Target, [ribosomal protein bS18]-alanine N-acetyltransferase from unclassified Bacillota: MIIRAMNEQDIDEVLLLEKELFTAPWNREHFLFELNENPFSLCLVGTVNDRIIAASCAWIIYDRAEISTIGVHKSHQRKGYARTMLDKIHRHAAMNGVHQIFLEVRVSNQPAIALYESYGYKITKVRKNYYSDNHEDAYEMMAEVKKLVR

Starting design, a 91-residue minibinder: MKRISLSMEHWQKLLRIIHSIIQKVIEEEEENEEKLRRLYSRRFGVLLGRKDNFYEIDVEALKEFLSFYGDFLDDELKDEFGEIIEDIEDD

Structure prediction before any mutation:
Amino acid sequence: MIIRAMNEQDIDEVLLLEKELFTAPWNREHFLFELNENPFSLCLVGTVNDRIIAASCAWIIYDRAEISTIGVHKSHQRKGYARTMLDKIHRHAAMNGVHQIFLEVRVSNQPAIALYESYGYKITKVRKNYYSDNHEDAYEMMAEVKKLVR
Amino acid sequence: MKRISLSMEHWQKLLRIIHSIIQKVIEEEEENEEKLRRLYSRRFGVLLGRKDNFYEIDVEALKEFLSFYGDFLDDELKDEFGEIIEDIEDD
């Protein structure tokens, strides 16, 4: 999988991926906002055979980052691609002097929680009734960013 | 804890305001570390709350943000921030 910065020409493919992964997918205006209007945004795509099979957006604000979305196409899940996306996000965070990265995950999403824990994320908070579709709680999880040795 | 969605116009204005504050804090003298530490302790929770739709904001966190950083806002930015708060409270 090749990871690169998302651009406007990617949005049509990203919208297809978004629709498959989320019950309330972002629309084109949301992604255009991230690319053009959000000064803190880091948006990435992962490609296999020139097809977008993974996408992520994160905010980097001074020394902190938050992953707002990360997804891998259902046909390509459980192949380490989500970990590869996390690796890239953490590298960018370290290069920007970020100390901590945060995310939210549904308490029912055990595969994602296990992935994040194996990466070094830990649960720091329970956000009650966080998700609007079914009022499910979220775990807030945090990982410390390792300093780059170069 | 009330979390709400903002319009894209309000998000654009809010992010400009937050970016301006961060730049001013970075440009200030040795005391910036304490103000930056307060920024960390709020964790920009006001900014980050993506659920299934788009970003949501914690209303109390947003008011607390203004309480800490209002002195970094000029009159124009204060007015824009106030408009965002008023629209939120009218809903």

The target site combined a largely nonpolar surface (Phe33, Phe40, Trp59, Ile61 and Tyr62) with a more polar region around Glu18, Trp26 and Tyr130. The binder's first two helices lay against the former, and its second and third strands reached into the latter. All structures and effects described here were predicted, and none was measured. Swapped residues always belong to the binder, and their contact partners to the target.

Variant 1 changed isoleucine 22 to leucine, isoleucine 26 to phenylalanine, phenylalanine 44 to alanine and phenylalanine 54 to leucine. The original residues lay against Phe40, Tyr62, Ile61 and the Trp26/His30 pair, respectively. The binder bearing these swaps was predicted to underperform the starting design, which remained the running best. No reliable pose emerged, although removing two aromatic rings may have cost nonpolar contact.

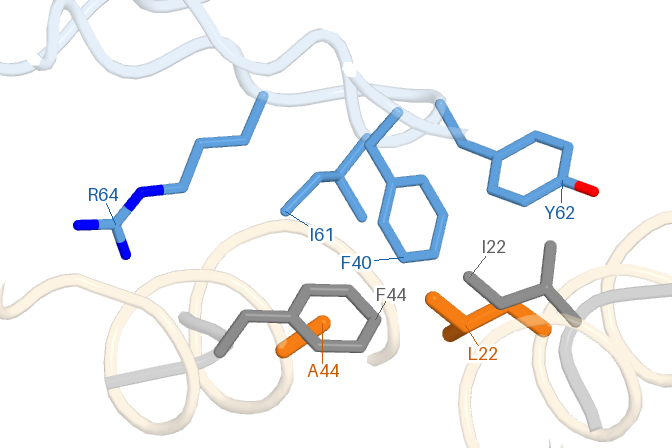
Isoleucine 22 to leucine and phenylalanine 44 to alanine near Phe40 and Ile61, with old side chains gray, new ones orange and target residues blue. Each close-up shows one of several predicted models, with close polar atoms joined by dashes; the discussion ignores those that don't recur across predictions.

Variant 2 changed leucine 15 to phenylalanine, aspartate 52 to glutamate and phenylalanine 54 to arginine. Leu15 sat among Phe33, Asn38, Phe40 and Trp59, Asp52 touched Ala24, and Phe54 met Trp26 and His30. Predicted binding dropped, and the placement of the binder was uncertain. A ring at position 15 may have crowded its aromatic neighbors.

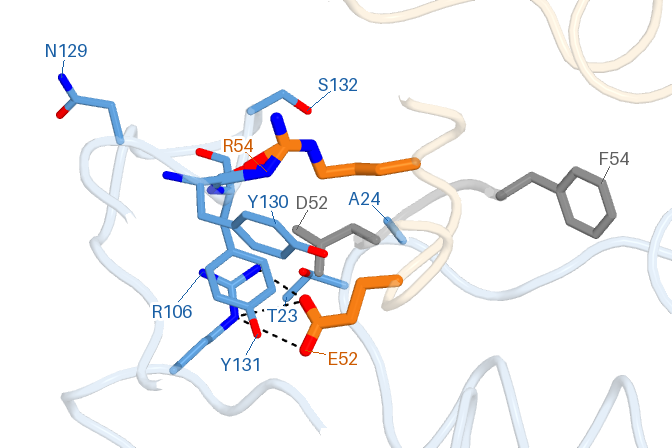
Aspartate 52 to glutamate and phenylalanine 54 to arginine near Ala24 and Tyr130.

Variant 3 changed isoleucine 18 to proline, isoleucine 22 to arginine and arginine 50 to glutamate. Both isoleucines rested on Phe40. Arg50 formed a salt bridge with Glu18, contacted Trp26 and Ser68, and hydrogen-bonded to Thr69 and, through its backbone, Tyr130. This variant was predicted to engage the target far less strongly than the running best and had no dependable pose. Proline could have disrupted the first helix, and Glu50 could have been repelled by Glu18.

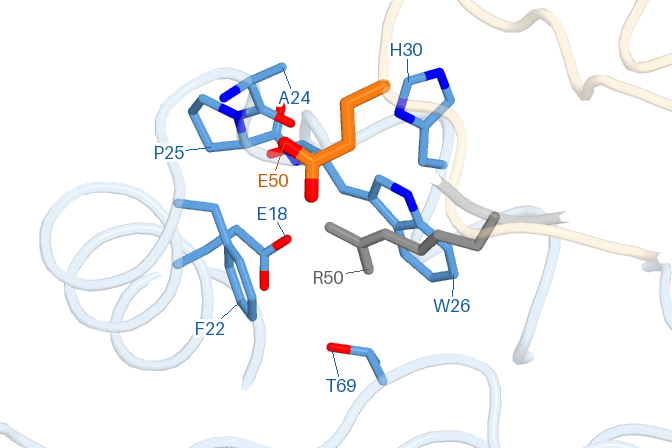
Arginine 50 to glutamate, overlaid on the earlier pose near Glu18 and Trp26.

Variant 4 changed only arginine 50 to methionine, at the residue paired with Glu18. With this swap in, the design ended up a weaker predicted binder, without a well-defined complex. Methionine is long and flexible but uncharged, so the result suggested that the position needed arginine's charged, hydrogen-bonding tip as well as its reach.

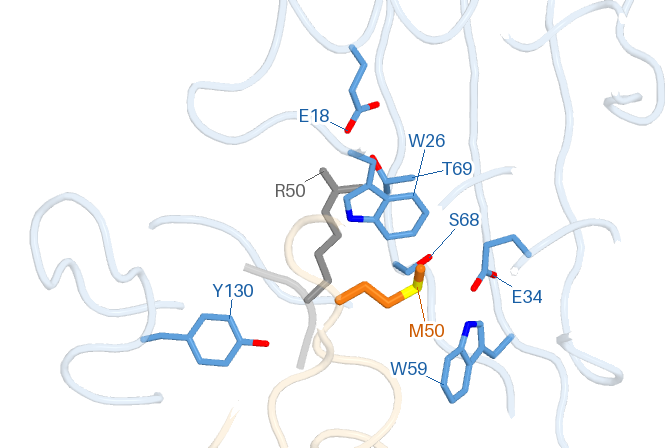
Arginine 50 to methionine, overlaid on the earlier pose near Glu18, Trp26 and Thr69.

Variant 5 changed phenylalanine 44 to aspartate, leucine 48 to methionine, arginine 50 to serine and phenylalanine 54 to methionine. The main partners of the old residues were Ile61, Trp59, Glu18 and Trp26, respectively. Adding these swaps was expected to make binding weaker, and the pose was unresolved. Serine could not have kept the Glu18 salt bridge, though the other swaps may also have contributed.

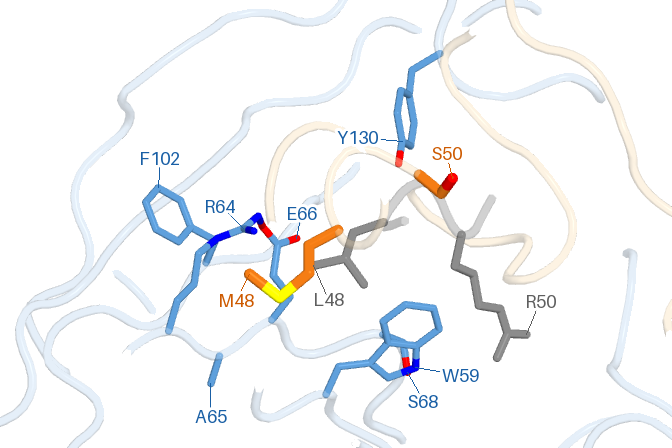
Arginine 50 to serine and leucine 48 to methionine, overlaid on the earlier pose near Trp59 and Ser68.

Variant 6 changed methionine 8 to leucine, glutamine 12 to lysine, leucine 15 to isoleucine and phenylalanine 44 to glutamine. Met8 touched Glu29, His30 and Phe33, Gln12 hydrogen-bonded to Glu37, Leu15 sat in the aromatic cluster, and Phe44 lay on Ile61. The modeled complex suggested tighter binding, and this variant became the running best.

Leu8 retained Glu29 and Phe33, while Ile15 met Phe33, Pro39 and Phe40. Lys12 lay against Phe33 and formed a salt bridge with Glu37, and Gln44 hydrogen-bonded to Glu140. The binder's Arg3 also gained hydrogen bonds to the backbone of Asn129 and Tyr130. The new polar pairings may have helped, but no swap could be credited individually.

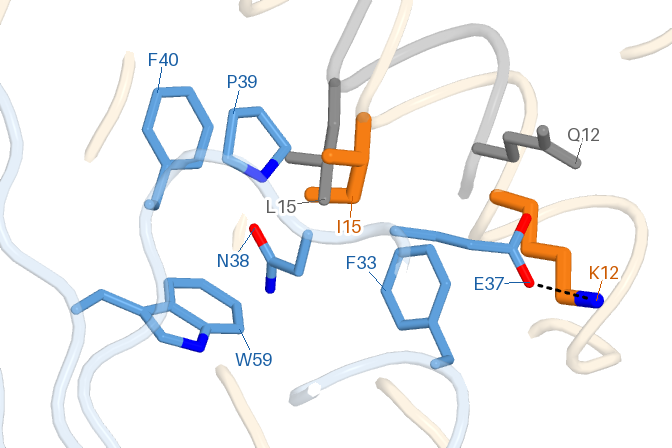
Leucine 15 to isoleucine and glutamine 12 to lysine near Phe33, Glu37 and Phe40.

Variant 7 changed lysine 12 to alanine, arginine 50 to glutamate and glutamate 56 to methionine. Lys12 and Arg50 paired with Glu37 and Glu18, whereas Glu56 only grazed Tyr130 and Ser132. The binder bearing these swaps was predicted to underperform the running best by a wide margin. No trustworthy pose was obtained, plausibly because two salt bridges were removed and an acid was brought toward Glu18.

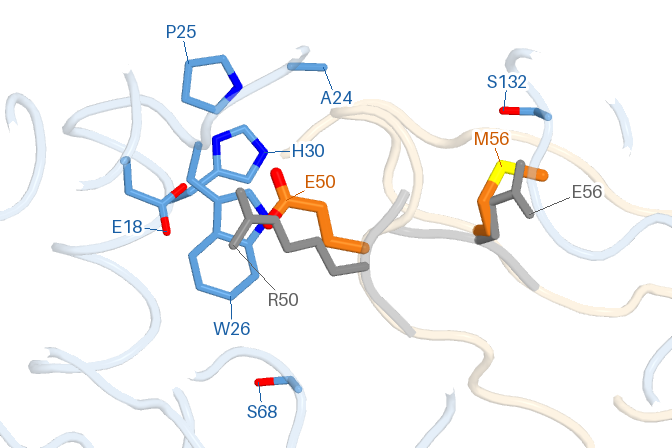
Arginine 50 to glutamate and glutamate 56 to methionine, overlaid on the earlier pose near Glu18 and Ser132.

Variant 8 changed glutamine 44 to arginine, arginine 50 to isoleucine and asparagine 53 to tyrosine. Gln44 bonded to Glu140, Arg50 paired with Glu18, and Asn53 brushed the stretch from Ala24 to His30. Computed binding dropped sharply, and the binder could not be placed reliably. Losing the charge at position 50 was a likely contributor, as with methionine.

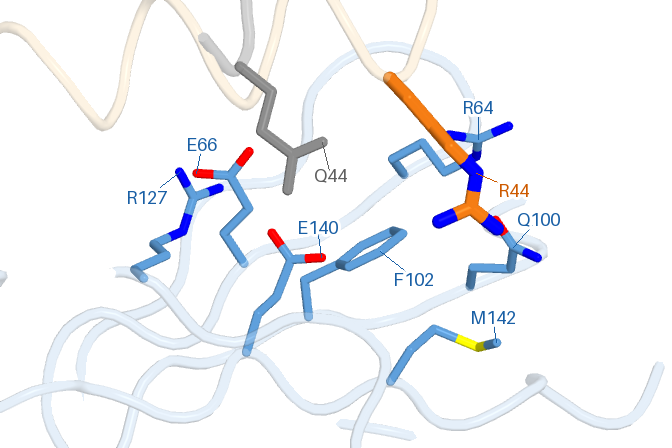
Glutamine 44 to arginine, overlaid on the earlier pose near Glu66 and Glu140.

Variant 9 changed only histidine 19 to lysine. His19 lay against Pro39 and Phe40. The variant was predicted to engage the target less strongly than the running best. Lys19 kept only Pro39, and the binder shifted, so that its Arg3 lost the backbone hydrogen bonds and approached the positively charged Lys125 and Arg127. In this background, the lost contacts may have accounted for the decline.

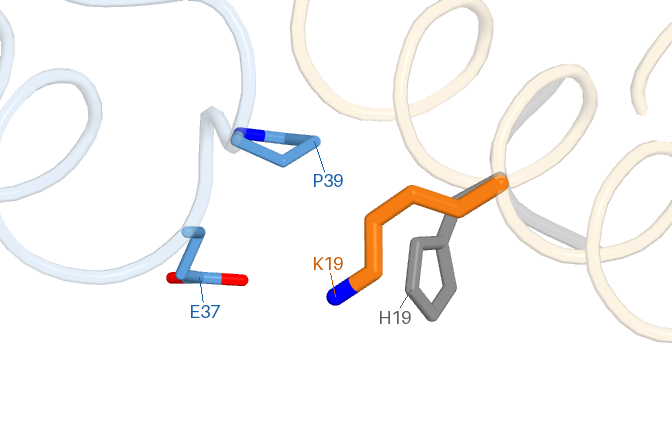
Histidine 19 to lysine near Glu37 and Pro39, with the old binder overlaid on the new pose.

Variant 10 changed glycine 49 to glutamate, asparagine 53 to glutamine and tyrosine 55 to serine. Gly49 and Asn53 made only glancing contacts, near Tyr130 and Trp26 respectively, and Tyr55 rested on His30. With these swaps in, the design ended up a much weaker predicted binder and lacked a credible pose. Removing the tyrosine ring may have left a gap, or glutamate may have needed room that glycine did not.

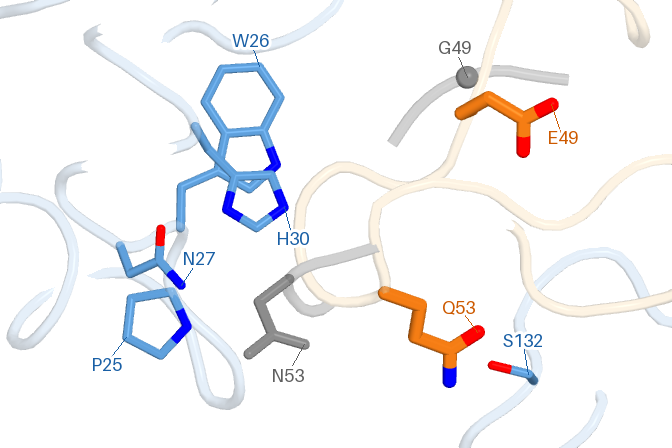
Asparagine 53 to glutamine and glycine 49 to glutamate, overlaid on the earlier pose near Trp26 and Ser132.

Variant 11 changed tryptophan 11 to methionine, arginine 37 to lysine and tyrosine 40 to leucine. Trp11 contacted Phe33 and Trp59, Arg37 skimmed Arg64, and Tyr40 lay against Ile61 and Arg64 while hydrogen-bonding to Glu66. Adding these swaps was expected to make binding tighter, and all three were carried forward.

Met11 kept Trp59, Lys37 stayed marginal, and Leu40 met Tyr62 and Arg64. The binder's Ile18 regained contact with Phe40, and its Ser41 hydrogen-bonded to Arg64. Smaller nonpolar side chains may have let both helices settle against the target.

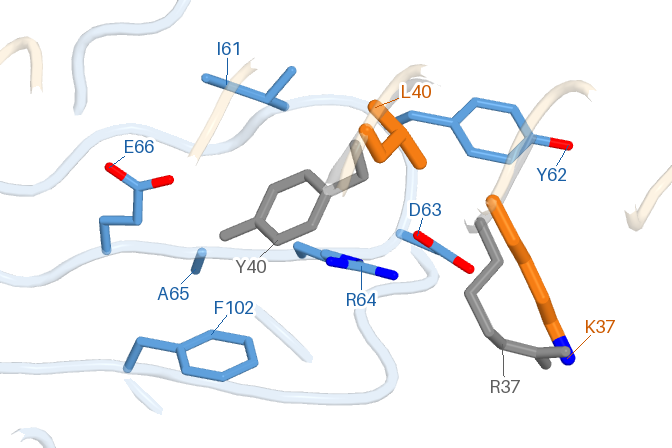
Tyrosine 40 to leucine and arginine 37 to lysine near Tyr62 and Arg64.

Variant 12 changed only arginine 43 to valine. Arg43 touched Ile61 and formed a salt bridge with Glu66. The modeled complex suggested much tighter binding, making this the running best.

Val43 nestled against both Phe40 and Ile61, and the pose shifted. A compact nonpolar side chain probably suited this surface better than a long charged one. The predicted gain came despite losing the salt bridges to Glu66 and Glu37, and despite the binder's Arg3 moving near Lys125 and Arg127.

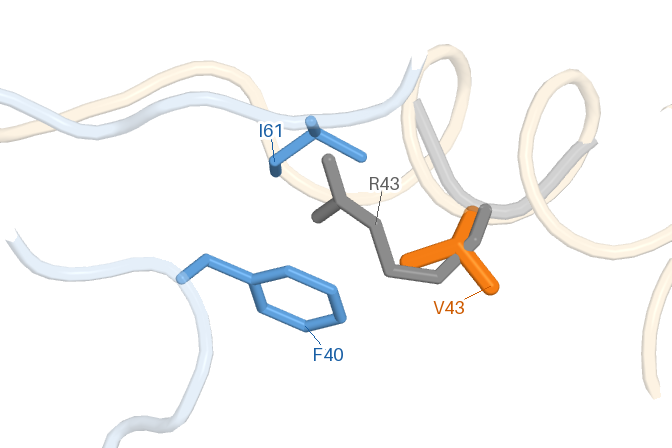
Arginine 43 to valine near Phe40 and Ile61, with the old binder overlaid on the new pose.

Variant 13 changed arginine 3 to lysine, leucine 8 to glutamine and lysine 12 to methionine. Arg3 lay against Arg127, Leu8 covered Glu29, His30 and Phe33, and Lys12 touched Phe33. The binder bearing these swaps was predicted to fall far short of the running best.

In a shifted pose, Lys3 bonded to the Tyr130 backbone, Gln8 kept only Phe33, and Met12 touched Phe33 and Glu37. The binder's Met11 lost Phe33, and its Lys37 and Ser41 lost Tyr62. Poorer nonpolar packing may have outweighed the new contacts.

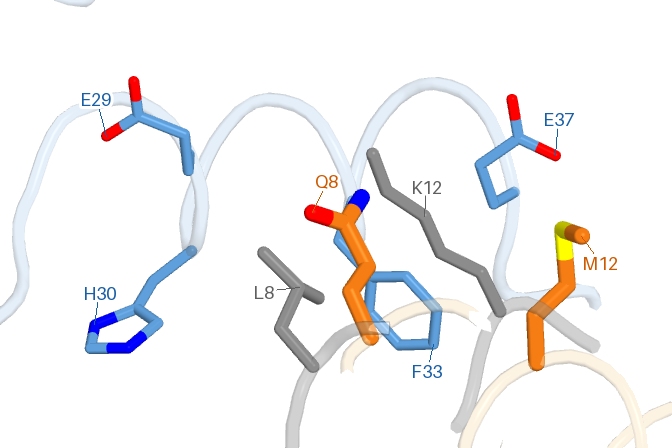
Leucine 8 to glutamine and lysine 12 to methionine near Glu29, Phe33 and Glu37.

Variant 14 changed valine 43 to isoleucine, leucine 47 to glutamine, aspartate 52 to glutamate and glutamate 56 to glutamine. Val43 and Leu47 shared Phe40 and Ile61, and Leu47 also reached Trp59. Asp52 touched Ala24 and hydrogen-bonded to Ser132, and Glu56 paired with Arg127. Predicted binding dropped steeply.

The binder moved, leaving Ile43 in faint contact with Ile61 and Gln47 bonded to Arg127. Glu52 paired with Arg106 but neared the like-charged Asp133, and Gln56 formed no salt bridge. Lost coverage of the nonpolar patch was a plausible cause, though it was not isolated.

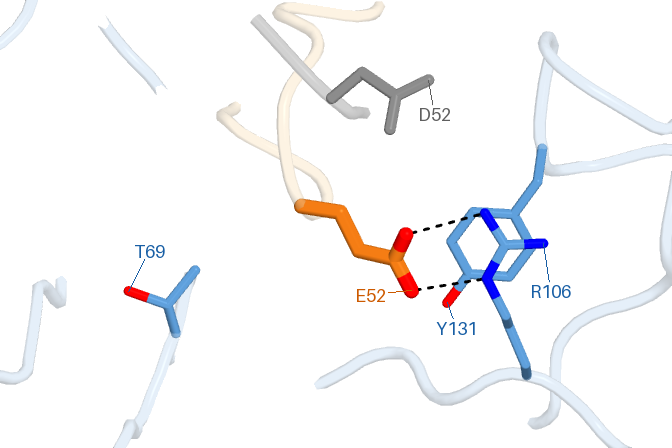
Aspartate 52 to glutamate near Arg106 and Tyr131, with the old binder overlaid on the new pose.

Variant 15 changed leucine 8, isoleucine 15 and leucine 48 to asparagine. Leu8 and Ile15 both contacted Phe33, Ile15 also met Asn38 and Phe40, and Leu48 lightly touched Trp59 and Glu66. This variant was predicted to engage the target far less strongly than the running best, with no settled pose. Short polar amides were probably poor partners for the aromatic rings.

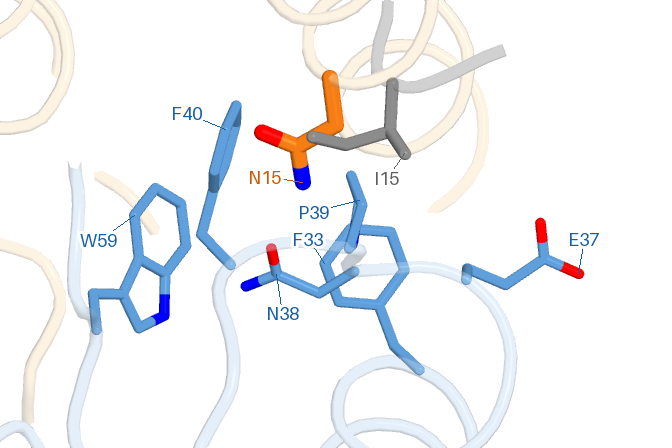
Isoleucine 15 to asparagine near Phe33, Phe40 and Trp59.

Variant 16 changed serine 41 to leucine, glycine 49 to isoleucine and arginine 50 to isoleucine. Ser41 touched Tyr62, Gly49 grazed Trp59 and Glu66, and Arg50 linked Glu18, Ala24, Trp26, Ser68 and Tyr130. With these swaps in, the design ended up a far weaker predicted binder. Leu41 kept Tyr62, but the pose shifted and neither isoleucine held a lasting contact, suggesting that the second strand had lost its anchor.

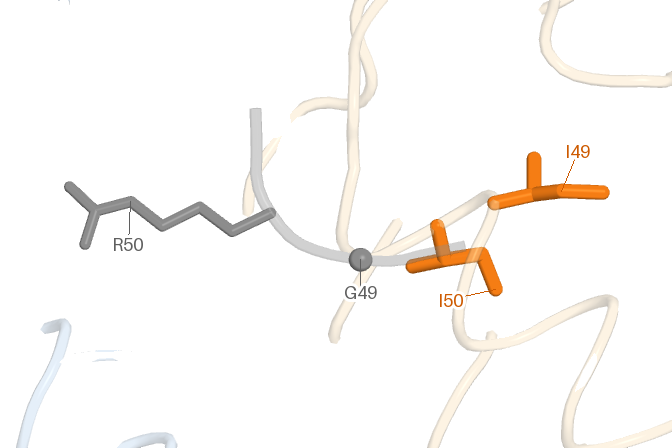
Arginine 50 and glycine 49 to isoleucine, with the old binder overlaid on the new pose and no target residue near enough to draw.

Variant 17 changed serine 5 to threonine, histidine 19 to lysine and phenylalanine 54 to asparagine. In the running best, Ser5 and Phe54 had no persistent partner, and His19 only skimmed Pro39. Adding these swaps was expected to make binding tighter, and they were retained.

Thr5 remained out of contact, Asn54 brushed Trp26, and Lys19 lay against Pro39 while hydrogen-bonding to the Glu37 backbone. Unlike in variant 9, the histidine had no Phe40 contact to lose, which may explain the different result. The two accompanying swaps could also have been responsible.

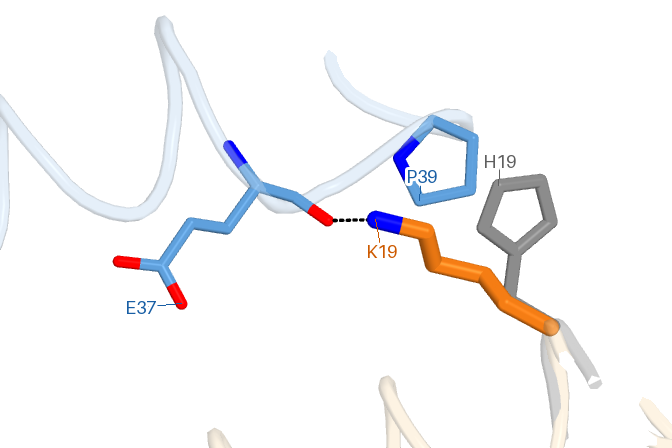
Histidine 19 to lysine near Glu37 and Pro39.

Variant 17 was the best design overall, with a well-defined modeled interface and far stronger predicted binding than the starting design.

Final sequence: MKRITLSLEHMKKLIRIIKSIIQKVIEEEEENEEKLKRLLSRVQGVLLGRKDNNYEIDVEALKEFLSFYGDFLDDELKDEFGEIIEDIEDD

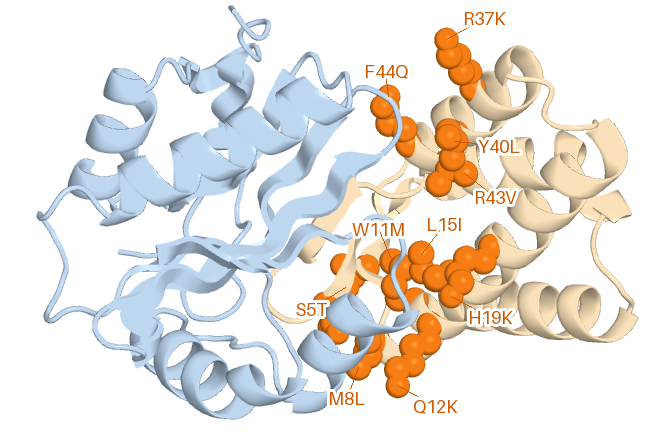
The final complex, with the target pale blue, the binder pale orange and side chains that differ from the start as orange spheres.

The predictions favored a binder that covered the target's Phe33, Phe40, Trp59, Ile61 and Tyr62 with aliphatic side chains: Leu8, Met11, Ile15, Ile18, Leu40, Val43 and Leu47. They also favored arginine at position 50, reaching past Trp26 to Glu18. Single swaps supported Val43 and Arg50 most directly. Around this core, the preferred binder used Tyr55 against Trp26, His30, Phe33 and Trp59, Gln44 for hydrogen bonds to Asp63 and the Ile61 backbone, Asp52 for Ser132, and Glu56 for Arg127. Lysine at position 19 appeared to depend on its context.

The predictions disfavored every variant that replaced Arg50, as well as combinations that put polar residues at positions 8, 15 or 47, removed the Tyr55 ring or enlarged Gly49. They also argued against keeping a salt bridge, such as that of Arg43, where a small nonpolar residue could fit the target more closely.